How does a binder grip a site where greasy side chains lie among charged and polar ones? Burying the first is generally rewarding, but burying the second costs them their water, which new hydrogen bonds must replace. The target here, a bacterial DUF559 domain-containing protein, presents such a mixture across helices, strands and loops. The binder is a nanobody.

Target sequence: MFATLLKQMFGECEREYRFHPIRRFRFDYAIPSKKIAIEQEGGAWTGGRHTRPKGYISDMEKYNLAVSMGWRVLRFTPDQMMKTETINLIKKVYDN

Starting nanobody: QVQLQESGGGLVQPGGSLRLSCAASGDLSIMNNVGWYRQAPGHQRELVAVKTSSGYTGYTESVKGRFTISRDNARKMVYLQMNSLKPEDTAVYYCNAVRVVRSGHLIGAVTYWGQGTQVTVSS

A model of the two together, with the target as the first chain:
Amino acid sequence: MFATLLKQMFGECEREYRFHPIRRFRFDYAIPSKKIAIEQEGGAWTGGRHTRPKGYISDMEKYNLAVSMGWRVLRFTPDQMMKTETINLIKKVYDN
Amino acid sequence: QVQLQESGGGLVQPGGSLRLSCAASGDLSIMNNVGWYRQAPGHQRELVAVKTSSGYTGYTESVKGRFTISRDNARKMVYLQMNSLKPEDTAVYYCNAVRVVRSGHLIGAVTYWGQGTQVTVSS
């Protein structure tokens, strides 16, 4: 399980983490001490949940507000989540 | 590169009003978000108001209906109109601007802060 791997690597991983004091936005996964969020987006090859204009605008607003609060947001497709390059990128962001 | 400078703070009686101004030294129009935060002594800096380039405006619950954020990109200004002020609004208020940056899978920000302006609400 992805959350278990992150908890083993970094000592914490929160699921469905509510990050905004005003909006009901949540991250799929979070490392709160470092303000790192990991988002699992829909299947890229099927067009996913990214439908313009409504879906796209909502995702942009969520991430704009998250980063304004100091979060760094990493987005991956489901098939990318356990790949070595994904884990290495998360570790690179964590160490910086 | 943007520098932010707040003004308009001061001492005011409960129920009074203040208008905070924030002057930007650079192009404000490229900022995805502008906002106001506040920090009372011994407390963490907290979000007060945010305005995004997409038109969303959000306020923390304790100021909703009393405070209004606005931005004027042409004049390079961000404002916070504060009405019906209460003693619990006493804090240093900071202007904030955020440019969202994206690099592959990573979404992050370049964040700019002002130096703060003191607001004191006291009878």
């Amino acid at each position: 399980m992805f959350a278990t791997l992150l908890k083993q690597m970094f000592g914490e991983c929160e699921r469905e983490y509510r990050f905004h004091p005003i909006r009901r936005f949540r991250f799929d996964y979070a490392i709160p001490s470092k303000k790192i969020a990991i988002e699992q987006e829909g299947g890229a090859w099927t067009g996913g949940r990214h439908t313009r204009p409504k879906g796209y605008i909502s995702d942009m607003e969520k991430y704009n507000l998250a980063v304004s609060m100091g979060w760094r947001v990493l987005r991956f497709t489901p098939d990318q989540m356990m790949k070595t390059e994904t884990i290495n990128l998360i570790k690179k962001v964590y160490d910086n | 590169q943007v520098q932010l400078q707040e003004s308009g703070g001061g001492l005011v009686q409960p129920g009074g009003s203040l208008r905070l101004s924030c002057a930007a030294s650079g192009d404000l129009s490229i900022m995805n978000n502008v906002g106001w935060y506040r920090q009372a002594p011994g407390h963490q800096r907290e979000l007060v108001a945010v305005k995004t380039s997409s038109g969303y405006t959000g306020y923390t619950e304790s100021v909703k209906g009393r405070f209004t954020i606005s931005r004027d990109n042409a004049r390079k200004m961000v404002y916070l109109q504060m009405n019906s002020l209460k003693p619990e609004d006493t804090a240093v208020y900071y202007c904030n601007a955020v440019r969202v940056v994206r690099s592959g899978h990573l979404i992050g920000a370049v964040t700019y802060w002002g130096q703060g302006t003191q607001v004191t609400v006291s009878s």

All structures and outcomes here come from computer prediction and assessment of the interface, not from measurement. Residues are numbered sequentially along each chain, without an antibody numbering scheme. Edits are always to the binder and are made on the template, the best design so far.

## Variant 1

What is the verdict on H105N with G108Y? Neutral: predicted binding is about the same, so the starting design remains the template. In CDR3, N105 keeps histidine's backbone hydrogen bonding with target R75 and its packing against target F76 and L89, and adds a hydrogen bond to target Q80. The large Y108 only grazes the target, while framework L47 loses contact with target I22.

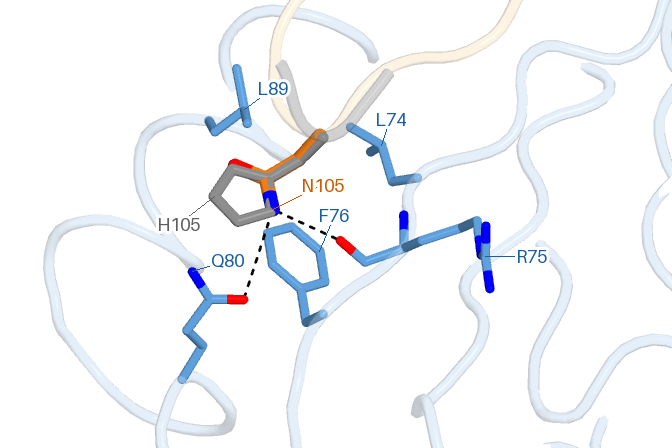
H105N beside target R75, F76, Q80 and L89, with the old side chain gray, the new one orange and target residues blue. These views use one predicted model apiece and draw its polar contacts as dashes; the text follows the consensus of the predictions, so the two can differ.

## Variant 2

Does Y56E with L106I outperform the template? No, it is predicted to underperform. In the template, Y56 in CDR2 lies against target R23, E61 and L65, and L106 in CDR3 against target R72 and L74. The variant cannot be placed reliably, so its contacts are unknown, but swapping a ring for an acid near target E61 could cost packing and add repulsion.

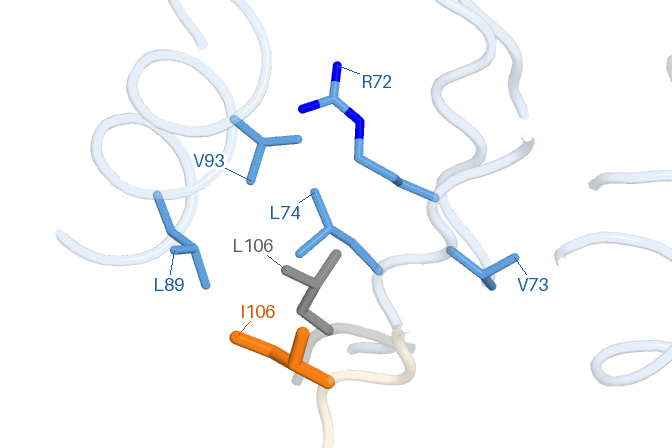
L106I laid onto the template's pose, near target R72, L74 and V93.

## Variant 3

What do R102W and A109Y do to binding? They weaken it in the prediction. The CDR3 edits remove a positive charge near target R75 and enlarge the alanine resting on target V67. No dependable pose emerges; perhaps the bulky rings outweigh any relief of repulsion.

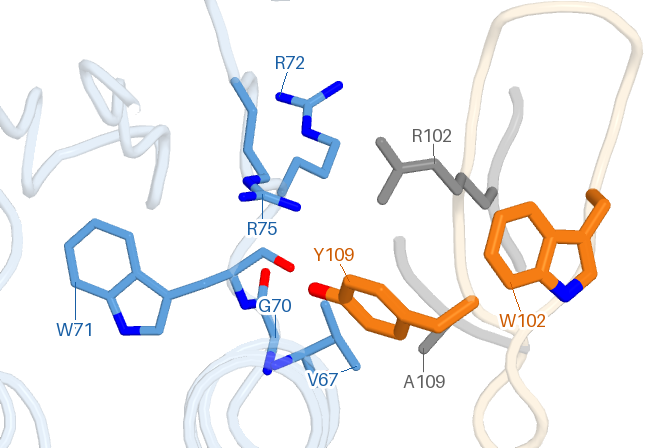
R102W and A109Y laid onto the template's pose, near target V67, W71 and R75.

## Variant 4

How do V100L and I107F affect binding? They are predicted to impair it. In the template's CDR3, V100 meets target N64 and V67, while I107 nestles against target Y63, V67 and R75. The new pose is uncertain, but both replacements are larger and may crowd this helix.

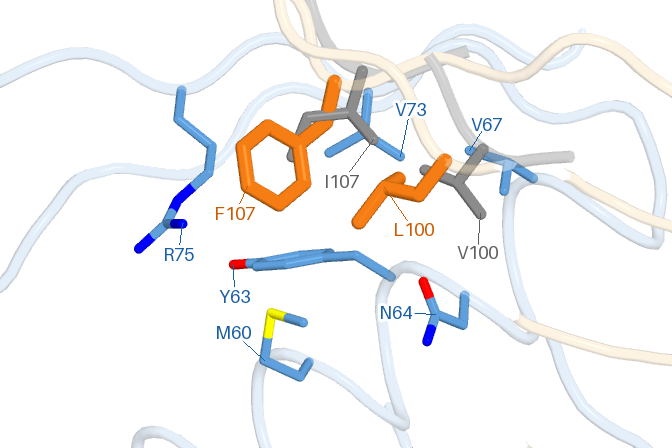
V100L and I107F near target Y63, N64, V67 and R75.

## Variant 5

What is the verdict on Y56L with V100L? Unfavourable, with weaker predicted binding. Leucine lacks the flat ring that Y56 spreads over target R23, E61 and L65, and reaches further than V100 beside target V67. Without a trustworthy pose, neither change can be singled out.

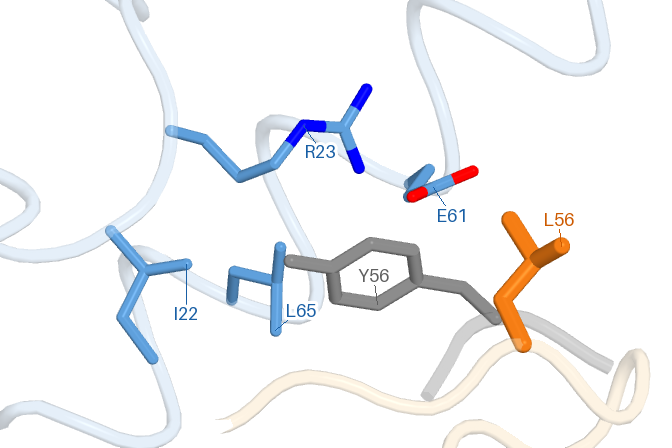
Y56L laid onto the template's pose, near target R23, E61 and L65.

## Variant 6

Does H105N with A109G outperform the template? Yes, by a large predicted margin, and it becomes the new template. N105 preserves histidine's contacts with target R75, F76 and L89. G109 largely gives up alanine's contact with target V67, which binder V98 now packs against. Losing the methyl group may let CDR3 settle better on the helix, although neither edit is tested alone.

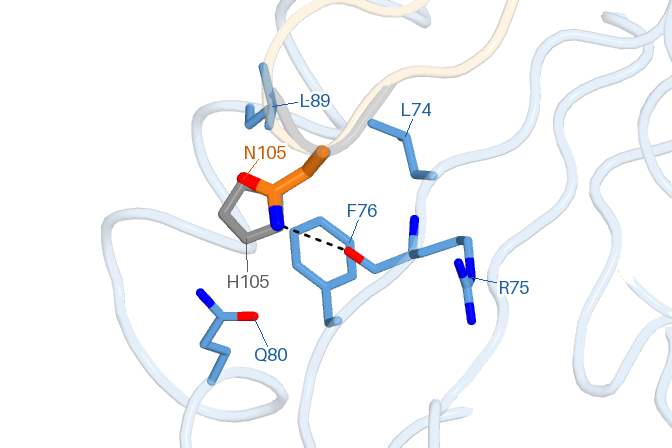
H105N near target R75, F76 and L89.

## Variant 7

What do N105P and G109A do to binding? They greatly weaken it in the model. P105 keeps a backbone pairing with target R75, but lacks asparagine's additional hydrogen bond to that backbone. A109 again rests on target V67, and binder V98 loses its contact there, supporting the idea that the methyl group gets in the way.

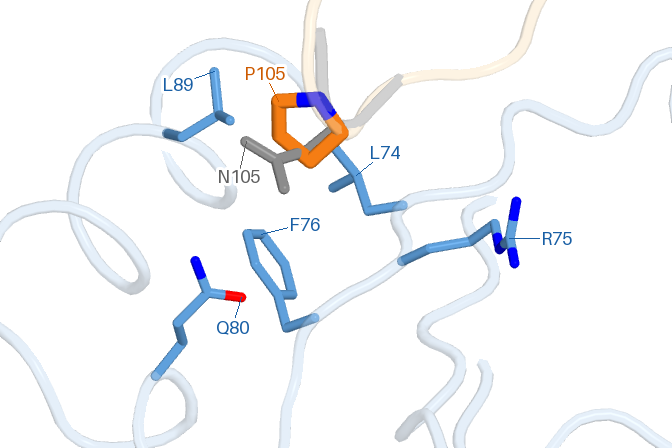
N105P near target R75, F76 and L89.

## Variant 8

How do N105V and G109V affect binding? They are predicted to impair it severely. The variant has no reliable pose to inspect. Valine's side chain cannot hydrogen-bond to the backbone of target R75, and at 109 it puts still more bulk than alanine beside target V67.

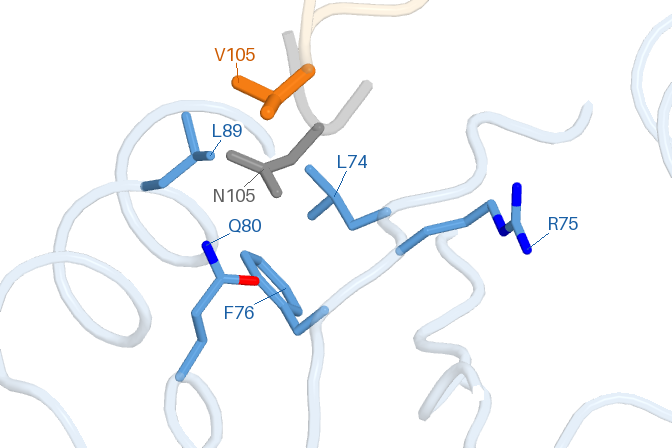
N105V laid onto the template's pose, near target R75, F76 and L89.

## Variant 9

What is the verdict on N105I with I107T? Unfavourable: predicted binding falls. I105 gains packing against target L74 but forfeits the additional hydrogen bond to target R75. The smaller, polar T107 keeps its backbone pairing with target V73, yet loses isoleucine's packing against target Y63 and R75. Backbone pairing alone seems insufficient.

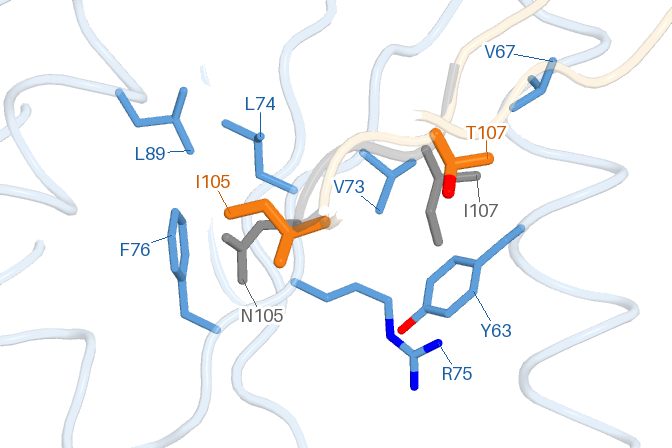
N105I and I107T near target Y63, V73, L74 and R75.

## Variant 10

Does N33I with V98M outperform the template? No, it is predicted to fall far short. In CDR1, I33 still touches target N64 and S68, but loses asparagine's hydrogen bond to the N64 backbone. In CDR3, M98 meets target V67 and S68 as valine does, while binder L47 leaves target P21. These changes do not reveal which edit is costly.

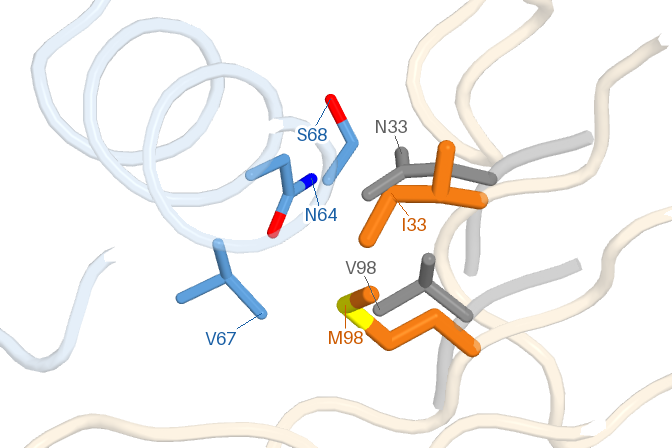
N33I and V98M near target N64, V67 and S68.

## Variant 11

What do Y56A and N105P do to binding? They weaken it, according to the prediction. A56 retains contact with target E61 but loses the ring's reach to target R23 and L65. P105 again lacks the additional hydrogen bond to target R75. Both losses plausibly contribute.

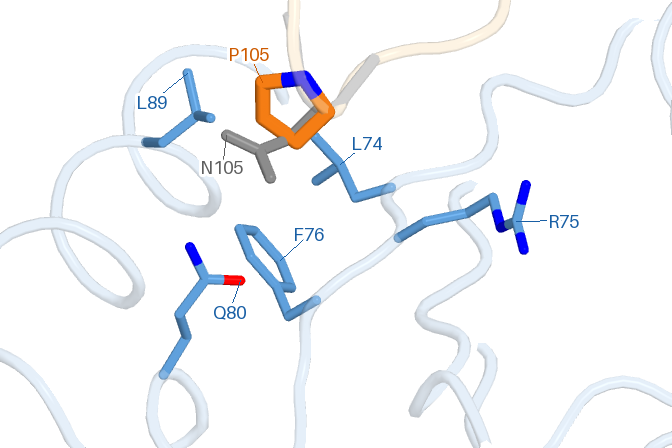
N105P near target R75, F76 and L89.

## Variant 12

How do R102T and I107R affect binding? They sharply impair predicted binding. T102 removes one positive charge near target R75, but R107 introduces another where isoleucine packs against that same arginine and target Y63. Repulsion and lost packing are plausible causes, though the pose is too uncertain to confirm them.

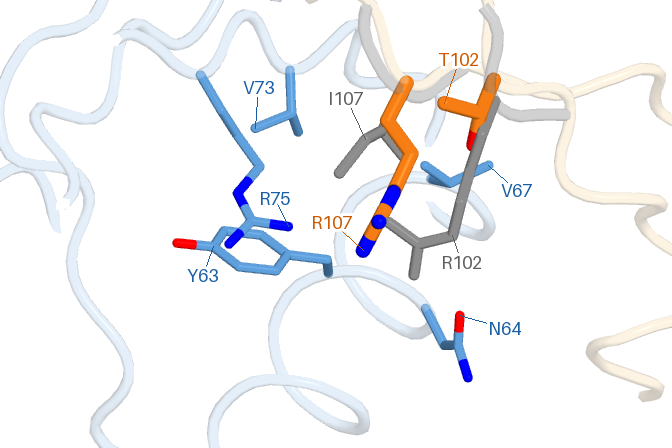
R102T and I107R near target Y63, N64 and R75.

## Variant 13

What is the verdict on V98T with V100N? Neutral: predicted binding barely changes, and the template stays. T98, shaped much like valine, keeps its packing against target V67 and S68. N100 still meets target V67 and trades packing against target N64 for a hydrogen bond. Polarity seems acceptable here when size stays similar.

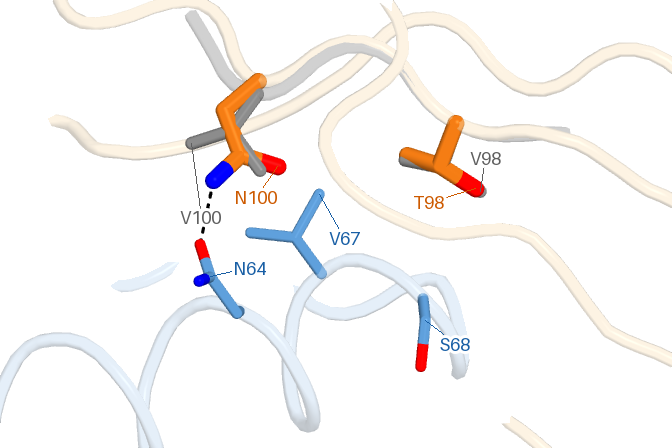
V98T and V100N near target N64, V67 and S68.

## Variant 14

Does G58T with N105W outperform the template? No, its predicted binding is much weaker. Threonine adds a side chain in CDR2 where glycine skims target I22, and tryptophan replaces a compact hydrogen-bonding residue beside target R75, F76 and L89. Either may cause crowding, but no credible pose is available to check.

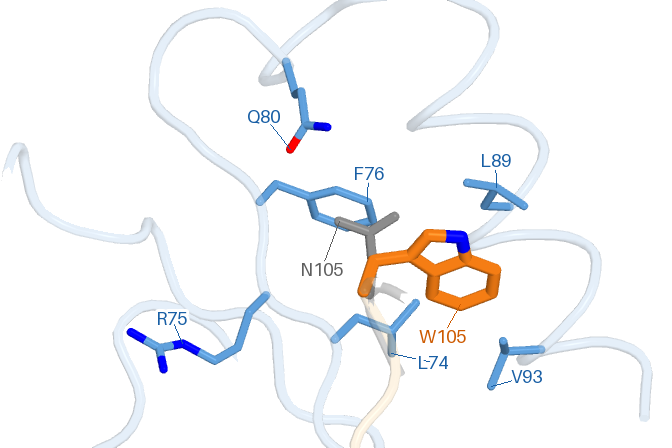
N105W near target R75, F76 and L89.

## Variant 15

What do M31S and N33I do to binding? They greatly strengthen predicted binding, and this variant becomes the template. In CDR1, neither methionine nor serine at 31 makes steady target contact. I33 packs against target N64 and S68 without asparagine's hydrogen bond, while binder S54 in CDR2 gains one to target E61. The benefit may be indirect, and neither edit can claim it alone. Since N33I also appears in variant 10, suspicion there shifts toward V98M.

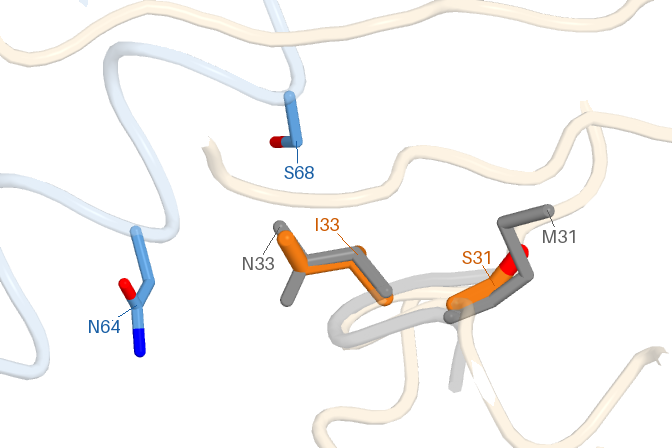
M31S and N33I with target N64 and S68.

## Variant 16

How do L106P and I107A affect binding? They are predicted to impair it greatly. Template L106 covers target R72, L74 and V93, while I107 meets target Y63 and R75. The variant's placement is doubtful, but both edits shrink these side chains, and proline may distort the backbone that pairs with the target's strand.

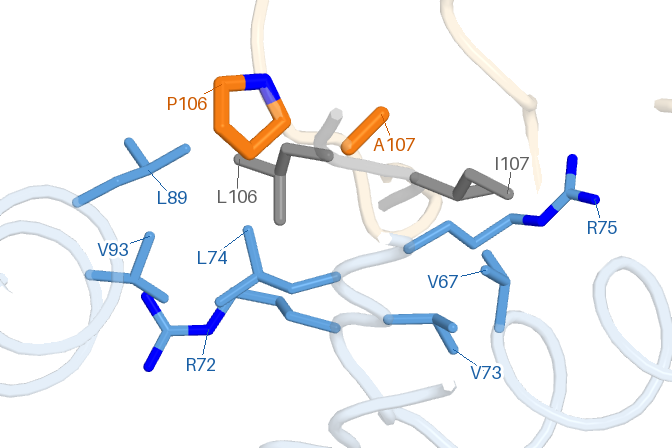
L106P and I107A laid onto the template's pose, near target R72, L74, R75 and V93.

## Variant 17

What is the verdict on I33S with G108I? Strongly unfavourable for predicted binding. The small S33 only brushes target N64 and S68. I108 gains contact with target R72 as binder L106 loses it. Binder L47 leaves target I22, and binder S54 loses its bond to target E61. A new hydrogen bond from binder Y37 to the backbone of target S68 apparently cannot compensate.

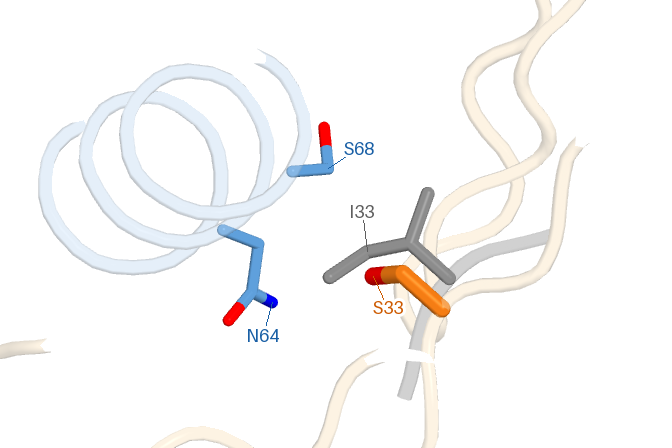
I33S near target N64 and S68.

## Variant 18

Does V98M with G108W outperform the template? No, it is predicted to do far worse. M98 retains contact with target V67 and S68, and W108 only grazes the target. Further away, binder L47 loses target P21 and I22, and the bond from binder S54 to target E61 disappears. As in variant 10, the longer methionine may nudge the binder out of place.

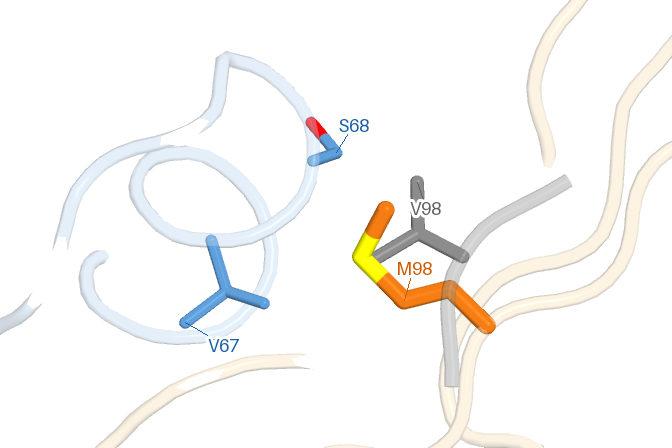
V98M near target V67 and S68.

## Variant 19

What do N96D and L106Q do to binding? Nothing notable: predicted binding holds steady, and the template stays. In CDR3, D96 skims target S68 just as asparagine does. Q106 keeps contact with target L74 but loses target R72 and V93. A bond from binder Y37 to the backbone of target S68 appears, possibly offsetting these losses and that of the bond from binder S54 to target E61.

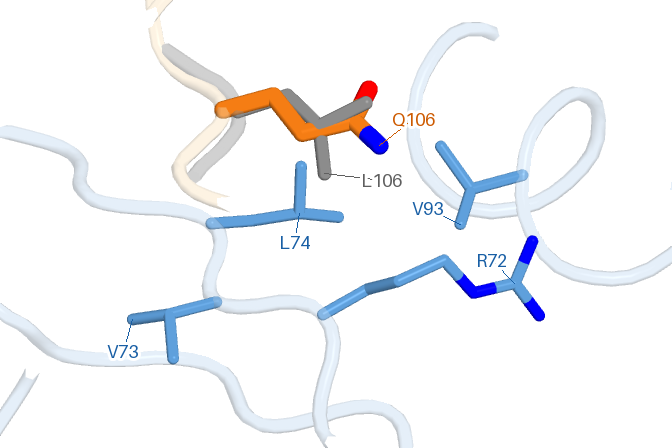
L106Q near target R72, L74 and V93.

## What this target wants

The best design is variant 15, which carries M31S, N33I, H105N and A109G and is predicted, with a confidently modelled interface, to bind far better than the start.

Final nanobody: QVQLQESGGGLVQPGGSLRLSCAASGDLSISNIVGWYRQAPGHQRELVAVKTSSGYTGYTESVKGRFTISRDNARKMVYLQMNSLKPEDTAVYYCNAVRVVRSGNLIGGVTYWGQGTQVTVSS

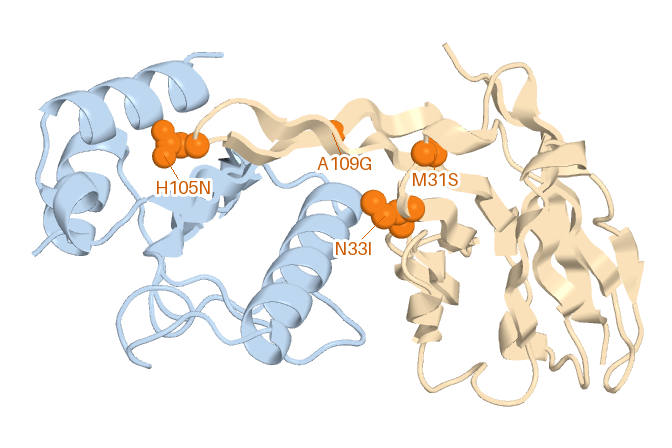
The final complex, with the target pale blue, the binder pale orange and side chains that differ from the start as orange spheres.

The predictions favour a CDR3 that pairs its backbone with target V73 and R75 through binder positions 107 and 105. They favour asparagine at 105, compact and able to make an additional hydrogen bond, and isoleucine at 107 against target Y63 and R75. Leucine at 106 covers the neighbouring surface, although glutamine seems tolerated.

Along the target's helix around N64, V67 and S68, they favour compact side chains at binder 98 and 100, either nonpolar or polar, with glycine at 109. Isoleucine at 33 does well when paired with serine at 31. In CDR2, they favour keeping the Y56 ring over target R23, E61 and L65, alongside V50 and T52 on target L65, while framework L47 meets target P21 and I22.

Because edits come in pairs, individual blame remains an inference. Still, the predictions argue against extra bulk at 98, 100 and 109, nonpolar replacements at 105, and giving up either Y56 or I107.